# Nanobody replacements against an archaeal nickel-responsive regulator

A histidine projecting from a helix marks this site on an archaeal nickel-responsive regulator, and the surface continues onto the neighbouring strands. Structures and binding outcomes alike are predicted here, not measured.

Target sequence: MVVISVSLSAQELKEFEEVANRAGFSSRSDAVRDALSRFVSANSWASGMEGRVSCVVSIIYADRKKHHVHEVVHQYADIVHSSMHTHLEHRCVEQIVLDGDAEEVRKLLVELSAHKDVRITMSMF

Starting nanobody: QVQLVESGGGMVQPGGSLRLSCAASGFTFSRYLMSWVRRAPGKGPEWVSDILSNGGYKWYADSVKGRFTISRDNAKNTLYLQMNSLKPEDTALYYCARRARGKRGGFDHWGQGTQVTVSS

Here is the predicted structure of the unmutated complex.
Amino acid sequence: MVVISVSLSAQELKEFEEVANRAGFSSRSDAVRDALSRFVSANSWASGMEGRVSCVVSIIYADRKKHHVHEVVHQYADIVHSSMHTHLEHRCVEQIVLDGDAEEVRKLLVELSAHKDVRITMSMF
Amino acid sequence: QVQLVESGGGMVQPGGSLRLSCAASGFTFSRYLMSWVRRAPGKGPEWVSDILSNGGYKWYADSVKGRFTISRDNAKNTLYLQMNSLKPEDTALYYCARRARGKRGGFDHWGQGTQVTVSS
């Protein structure tokens, strides 16, 4: 086990502890470890994929981007298993199940995320 | 054994309509992207339309957009192609095809095809 130190403003610490308590963490250290785990996962999931992967990708984009998103997904249709689409206000919300080679999944995610108006999240199986 | 059997072809006048069906067996139909591909006399295969395994996405070649509608019924293991406003250039042998899954594109199984002839 390694001990580290961090500097926080009083306001930052107060807000963190309030949220950690509401979320049900039993200690400050447990909440921090969870936050670090999430940070690592969010910043490395795509680079760690190898072989065949299965995942769910959620994307949110403006209606005007629908044609572009649709064409990008088609370029990778061989790894697209299924999708669910709903429309809320002027945005499209889609969940796409991917199953295929990690390199192709990564390429698809990169192309989808290339536009700042397309929000994307991913969960691995 | 994977089997794909097309039906519903025939002769029709320009501007007419036909509905093609493809009965699938020997695999879990609902897990696969399915396609229609056509081959006109003297020409190579031309992709017509794709539909995702659950119907969530549909894609069309530019030459058929607005006239053709792909659909599927996963409970009946059947793929459909509704063809409206048919033109003589739509004359071809139409195949139901299963798209290979994974990083390599292409089709791993085909039917025997059903002939569509559009002539006055």

Numbering runs sequentially along each chain, without an antibody scheme. In the starting design, binder Trp47, Asp50 and Trp59 surround that histidine, target His74. The binder's CDR2 loop extends onto the strands, while CDR3 reaches target Asp78. Every replacement is in the binder, and each design is compared with the baseline, the best design so far.

## Glycine in place of Ser53

With glycine in place of Ser53, the design ranks level with the baseline and is not kept. Serine's hydrogen bond to the backbone of target His81 gives way to a glancing contact, so that bond appears dispensable.

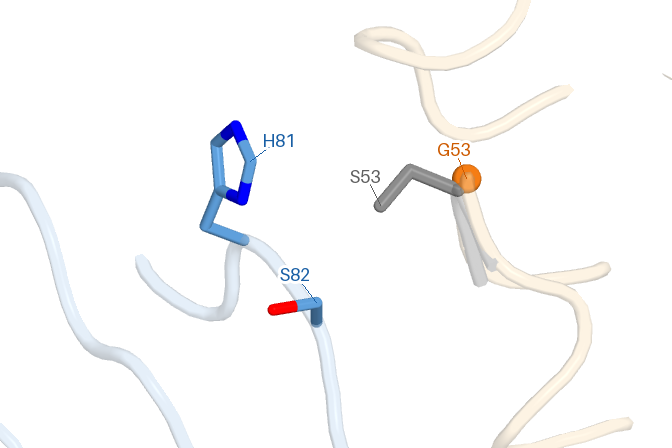
Glycine (orange) in place of Ser53 (gray), with target His81 and Ser82 (blue). The close-ups each come from a single predicted structure, whose polar contacts are dashed; the description keeps to bonds found in a majority of the models.

## Glycine in place of Ser53, alanine in place of Gly106

Pairing Gly53 with Ala106 gives a better predicted binder and a new baseline. Neither holds a lasting target contact, but the backbone of binder Lys103 gains a hydrogen bond to target Asp78. Since Gly53 alone is neutral, alanine probably supplies the benefit, perhaps by restricting CDR3's flexibility.

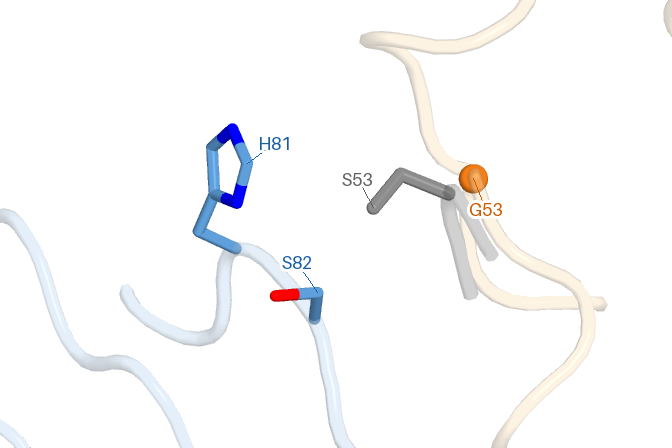
Glycine in place of Ser53, with target His81 and Ser82.

## Arginine in place of Gly102, tyrosine in place of Lys103

The design carrying Arg102 and Tyr103 ranks lower. Both positions lose their backbone hydrogen bonds to target Asp78, and flanking binder Arg101 and Arg104 lose bonds to target Asp99 and Gln75, respectively. The new side chains offer little in return and may displace the loop.

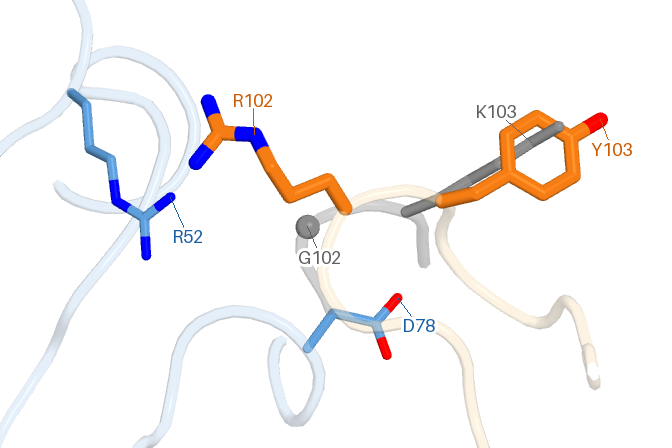
Replacements Arg102 and Tyr103, with target Arg52 and Asp78.

## Valine in place of Tyr57

Valine at position 57 makes a far poorer predicted binder. Tyrosine lies against target His70, Val73 and Ser83 and hydrogen-bonds to Glu94, whereas the valine design cannot be placed reliably. Valine presumably lacks the reach to span helix and strands.

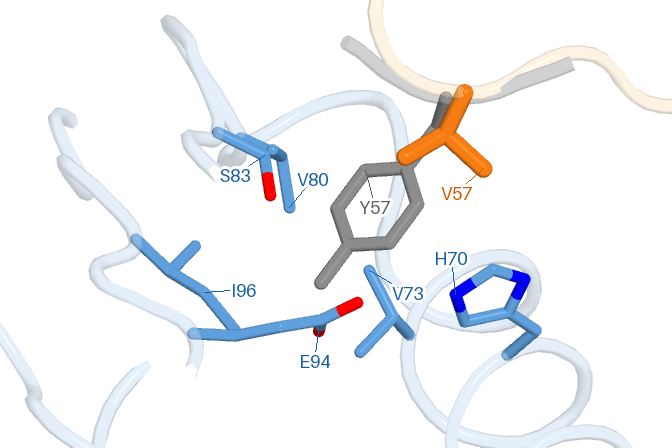
Valine in place of Tyr57, with target His70, Val73, Ser83 and Glu94.

## Threonine in place of Leu52, aspartate in place of Asn54

Together, Thr52 and Asp54 come out ahead in the prediction and are carried forward. Leucine's contact along target Val80 to Ser83 shrinks to Val80 alone, while aspartate preserves asparagine's contacts with target Ser82 and Ser83. Binder Lys103 also loses its backbone bond to target Asp78, so the contacts do not explain the gain.

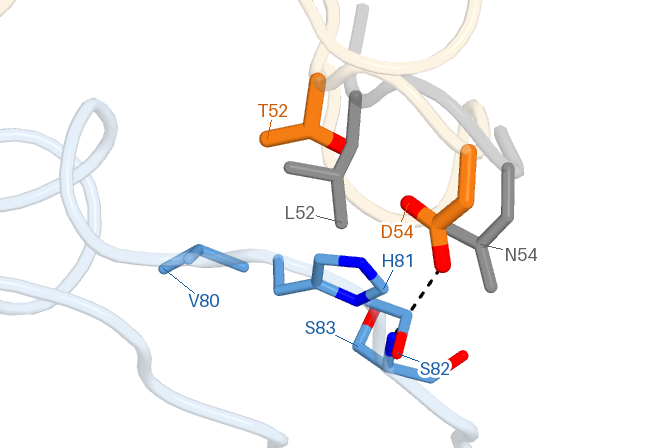
Replacements Thr52 and Asp54, with target Val80 through Ser83.

## Arginine in place of Lys103

Arginine at position 103 leaves the ranking essentially unchanged, and the baseline stands. Lysine rests against target Gln75 and hydrogen-bonds to Tyr76, whereas arginine only grazes Asp78. New contacts from binder Gly56 and Tyr57 to target His85 may compensate.

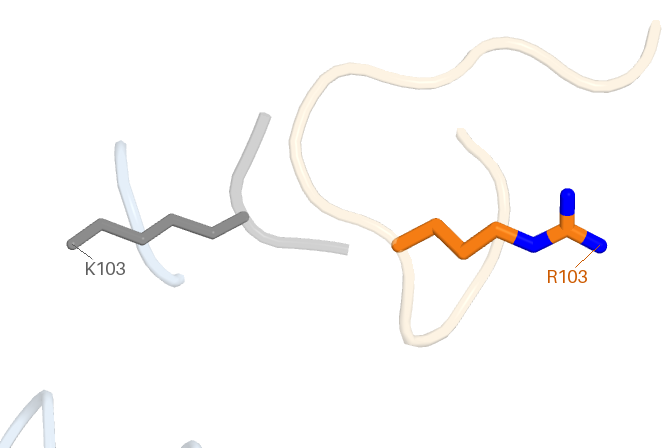
Arginine in place of Lys103, with the old binder overlaid on the new pose.

## Leucine in place of Trp59, glutamine in place of Lys103

With Leu59 and Gln103, the design ranks far lower, and no dependable complex emerges. Tryptophan covers target Val73, His74 and Ala77 and hydrogen-bonds to the His70 backbone. Leucine has neither its broad ring nor its donor, a plausible cause, although the lysine's contacts disappear too.

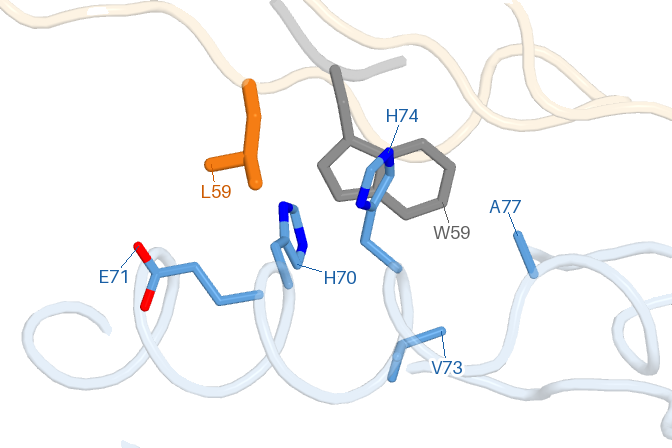
Leucine in place of Trp59, with target His70, Val73, His74 and Ala77.

## Glycine in place of Asp54, lysine in place of Tyr57

Combining Gly54 and Lys57 gives a much poorer predicted binder, with no trustworthy placement. Glycine removes the side chain lying against target Ser82. Lysine could in principle pair with target Glu94 but lacks tyrosine's flat packing surface. Either loss may be responsible.

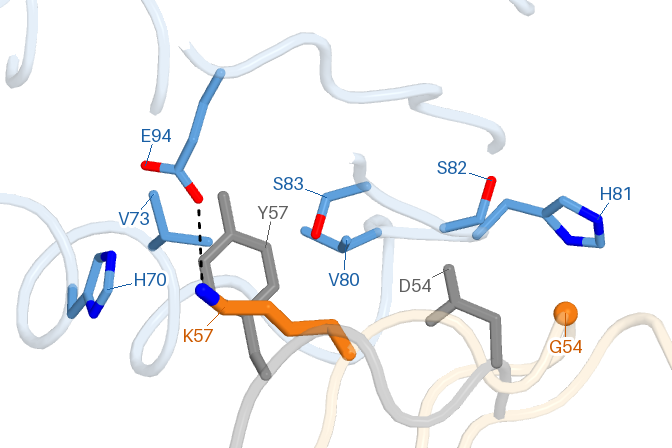
Replacements Gly54 and Lys57, with target Val73, Ser82, Ser83 and Glu94.

## Valine in place of Leu33

The design with valine in place of Leu33 is predicted to bind far more tightly and becomes the baseline. Valine keeps the contact with target Ala77 and adds Asp78. Binder Arg31 gains a salt bridge to target Asp99, despite nearing the positive target Arg52, and binder Asp50 settles against target His74. The shorter side chain may let CDR1 sit closer.

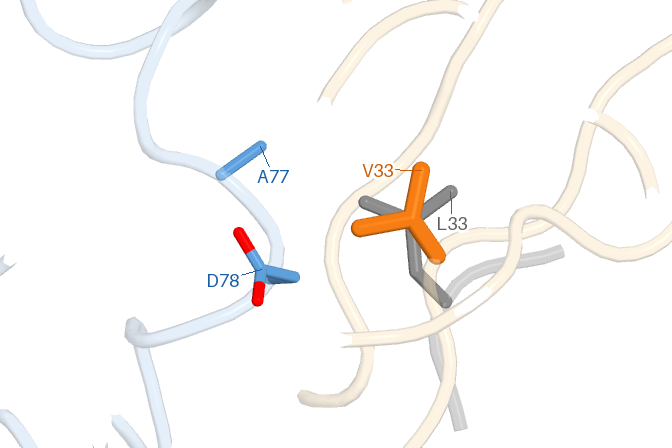
Valine in place of Leu33, with target Ala77 and Asp78.

## Asparagine in place of Asp54, lysine in place of Arg101

Asn54 with Lys101 comes out far behind in the prediction. In this baseline, aspartate touches target His81 and Ser82 and hydrogen-bonds to both the backbone and side chain of Ser83; asparagine retains only Ser82. Lysine keeps arginine's bond to the target Asp78 backbone but drops the one to Asp99. This design alone cannot separate the effects.

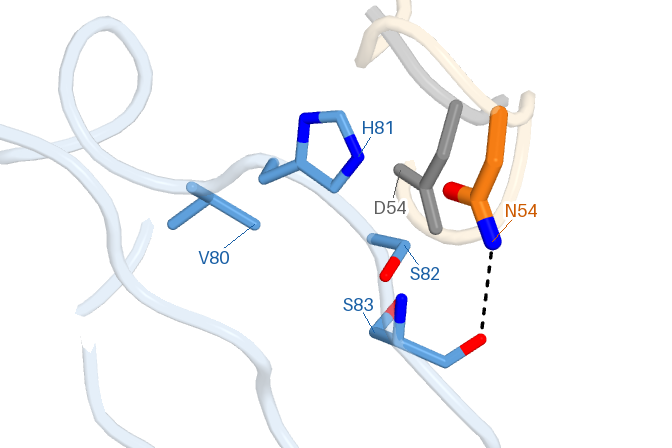
Asparagine in place of Asp54, with target Val80 through Ser83.

## Threonine in place of Arg31 and Asp50

Threonines at positions 31 and 50 rank far lower. The salt bridge to target Asp99 and the hydrogen bond to target His74 both vanish, and nearby packing thins. Short, neutral threonine seems unable to reproduce either interaction.

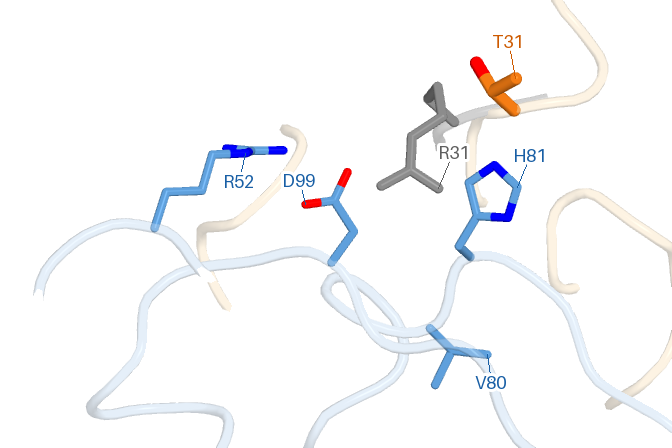
Threonine in place of Arg31, with target Arg52, His81 and Asp99.

## Methionine in place of Thr52, tyrosine in place of Gly102

With Met52 and Tyr102, the nanobody is predicted to bind much more weakly. Methionine keeps target Val80 but loses Ala77. Tyrosine reaches target Arg52 and Gly100, yet glycine's backbone bond to target Asp78 is gone, as is binder Arg31's salt bridge. The added bulk may prevent a close fit.

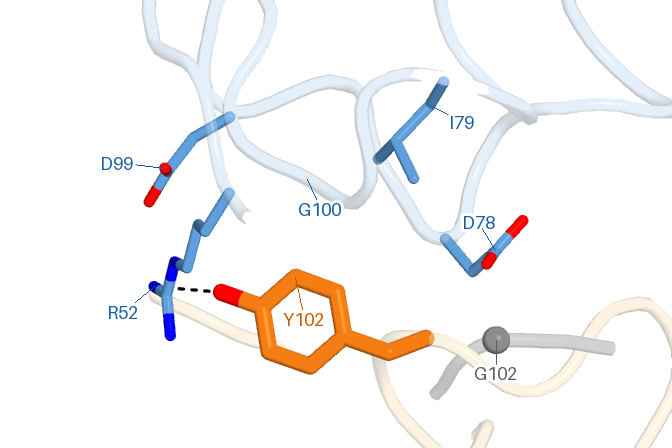
Tyrosine in place of Gly102, with target Arg52, Asp78 and Gly100.

## Phenylalanine in place of Arg31, serine in place of Arg101

Phe31 and Ser101 together make a far poorer predicted binder. They remove positive charges near target Arg52, but also the salt bridge to target Asp99 and hydrogen bonds to the Asp78 and Asp99 backbones. Those interactions apparently outweigh any relief from repulsion.

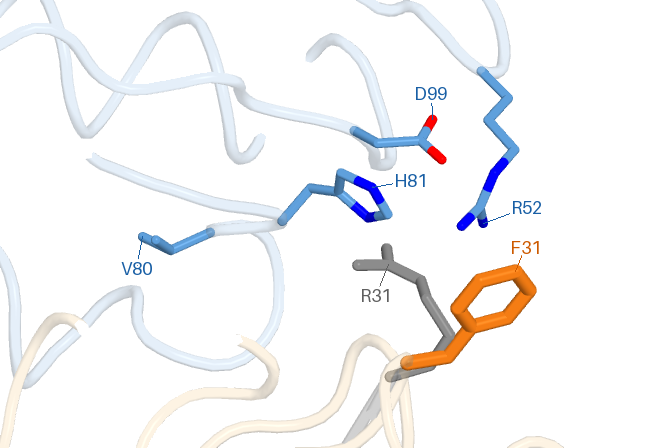
Phenylalanine in place of Arg31, with target Arg52, His81 and Asp99.

## Alanine in place of Tyr57

Alanine at position 57 ranks far lower. Tyrosine here fills a patch formed by target His70, Val73, Val80, Ser83, His85, Glu94 and Ile96, while alanine merely brushes Val80 and Ser83. Binder Arg31 also loses its salt bridge, suggesting that the ring helps seat the wider interface.

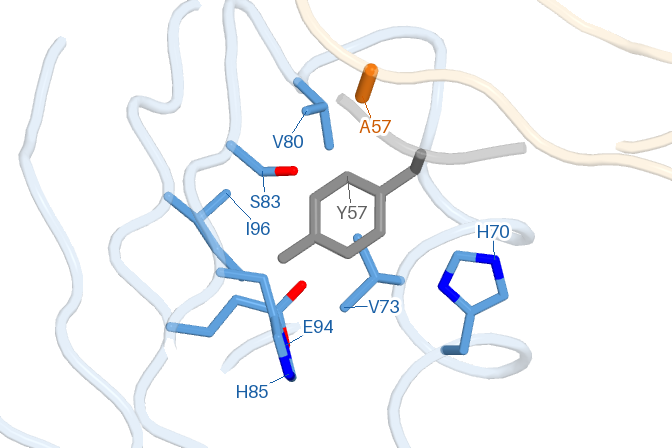
Alanine in place of Tyr57, with target Val73, Val80, Glu94 and Ile96.

## Serine in place of Trp59

The Ser59 design comes out far behind in the prediction and finds no convincing docked arrangement. Serine is too small to cover target Val73, His74 and Ala77. This lone replacement supports the inference that tryptophan anchors the binder on the helix.

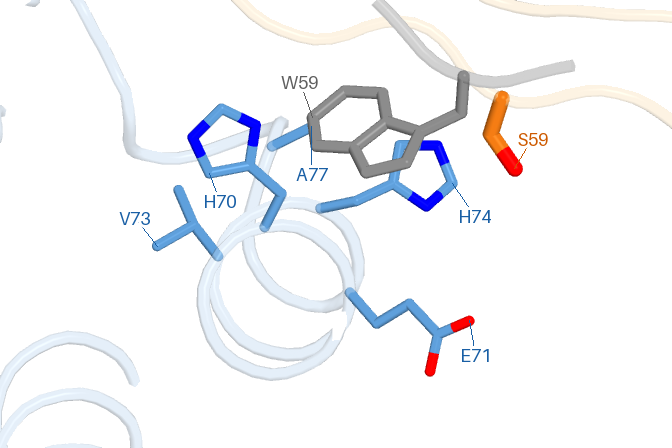
Serine in place of Trp59, with target His70, Val73, His74 and Ala77.

## Threonine in place of Gly56

With threonine at position 56, the design is predicted to bind far more weakly. Glycine's backbone bond to target His85 is exchanged for a bond to target Ser83. Binder Asp54 loses its own bond to that serine's side chain, so threonine may be competing for an occupied partner.

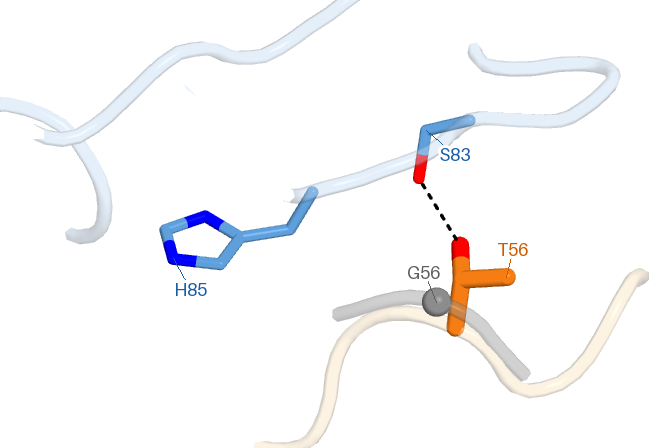
Threonine in place of Gly56, with target Ser83 and His85.

## Lysine in place of Arg101

Lys101 alone ranks about even with the baseline and is not adopted. The bond to the target Asp78 backbone survives, while the one to Asp99 goes, along with the close approach to target Arg52. This tolerance points to asparagine as the likely liability in the earlier Asn54 and Lys101 pair.

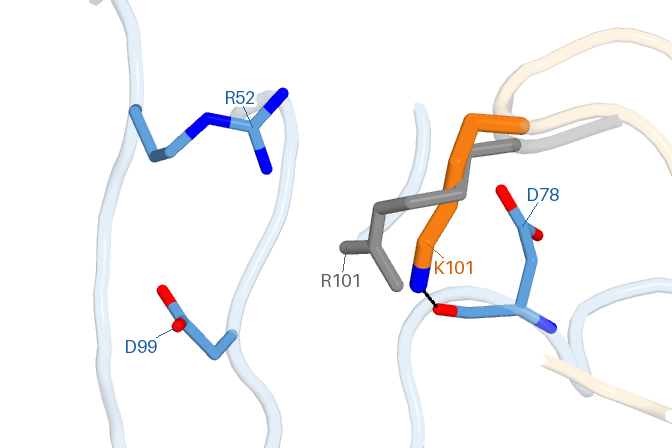
Lysine in place of Arg101, with target Arg52, Asp78 and Asp99.

## Isoleucine in place of Gly56, aspartate in place of Tyr57

Ile56 with Asp57 gives a poorer predicted binder. Isoleucine forfeits the backbone bond to target His85, and aspartate trades tyrosine's broad packing and bond to target Glu94 for hydrogen bonds to Ser83 and His85. These, with new bonds from binder Lys58 and Trp59 to target His70, may cushion the loss.

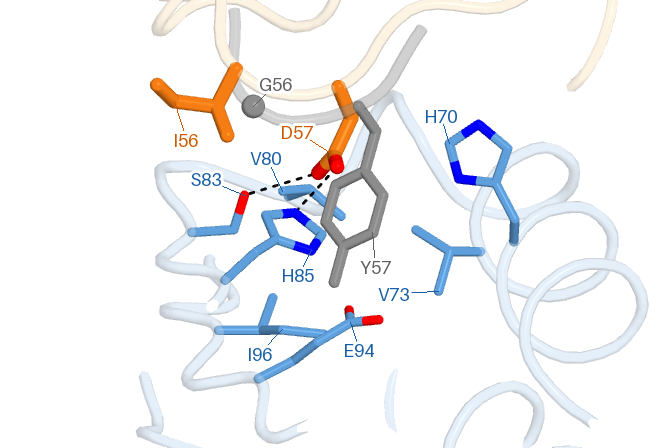
Replacements Ile56 and Asp57, with target His70, Ser83, His85 and Glu94.

## The resulting design

The best design carries valine in place of Leu33, threonine in place of Leu52, glycine in place of Ser53, aspartate in place of Asn54 and alanine in place of Gly106. It ranks far higher than the start, and its interface is predicted with confidence.

Final sequence: QVQLVESGGGMVQPGGSLRLSCAASGFTFSRYVMSWVRRAPGKGPEWVSDITGDGGYKWYADSVKGRFTISRDNAKNTLYLQMNSLKPEDTALYYCARRARGKRGAFDHWGQGTQVTVSS

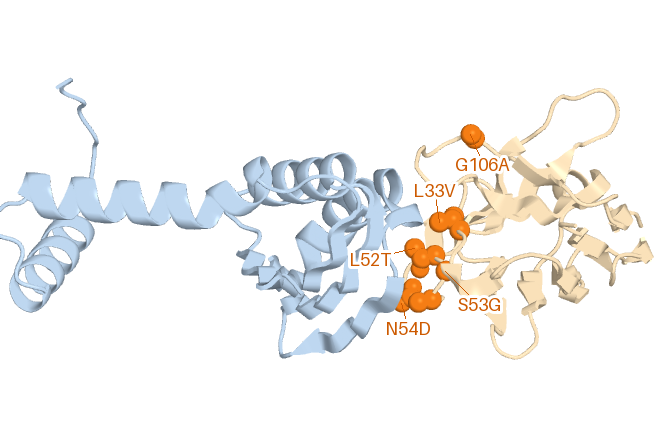
The final complex, with the target pale blue, the binder pale orange and side chains that differ from the start as orange spheres.

## What the target wants from a binder

The predictions favor aromatic anchors in CDR2. Binder Tyr57 spans helix and strands and bonds to target Glu94, while binder Trp59 covers the helix, joining Trp47 and Asp50 around target His74. Along the strand, they favor aspartate at binder position 54, bonding to target Ser83, and glycine at 56 beside target His85.

Near target Ala77, Asp78 and Asp99, they favor compact valine at binder position 33 and accept arginine or lysine at 101. Binder Arg31, Asp50, Thr52 and Gly102 also look worth keeping, though that evidence comes only from paired replacements. Alanine at 106 appears to help indirectly.

The predictions argue against shrinking either aromatic anchor, adding bulk at binder positions 56 or 102, and giving up bonds to the target's aspartates merely to escape a nearby like charge.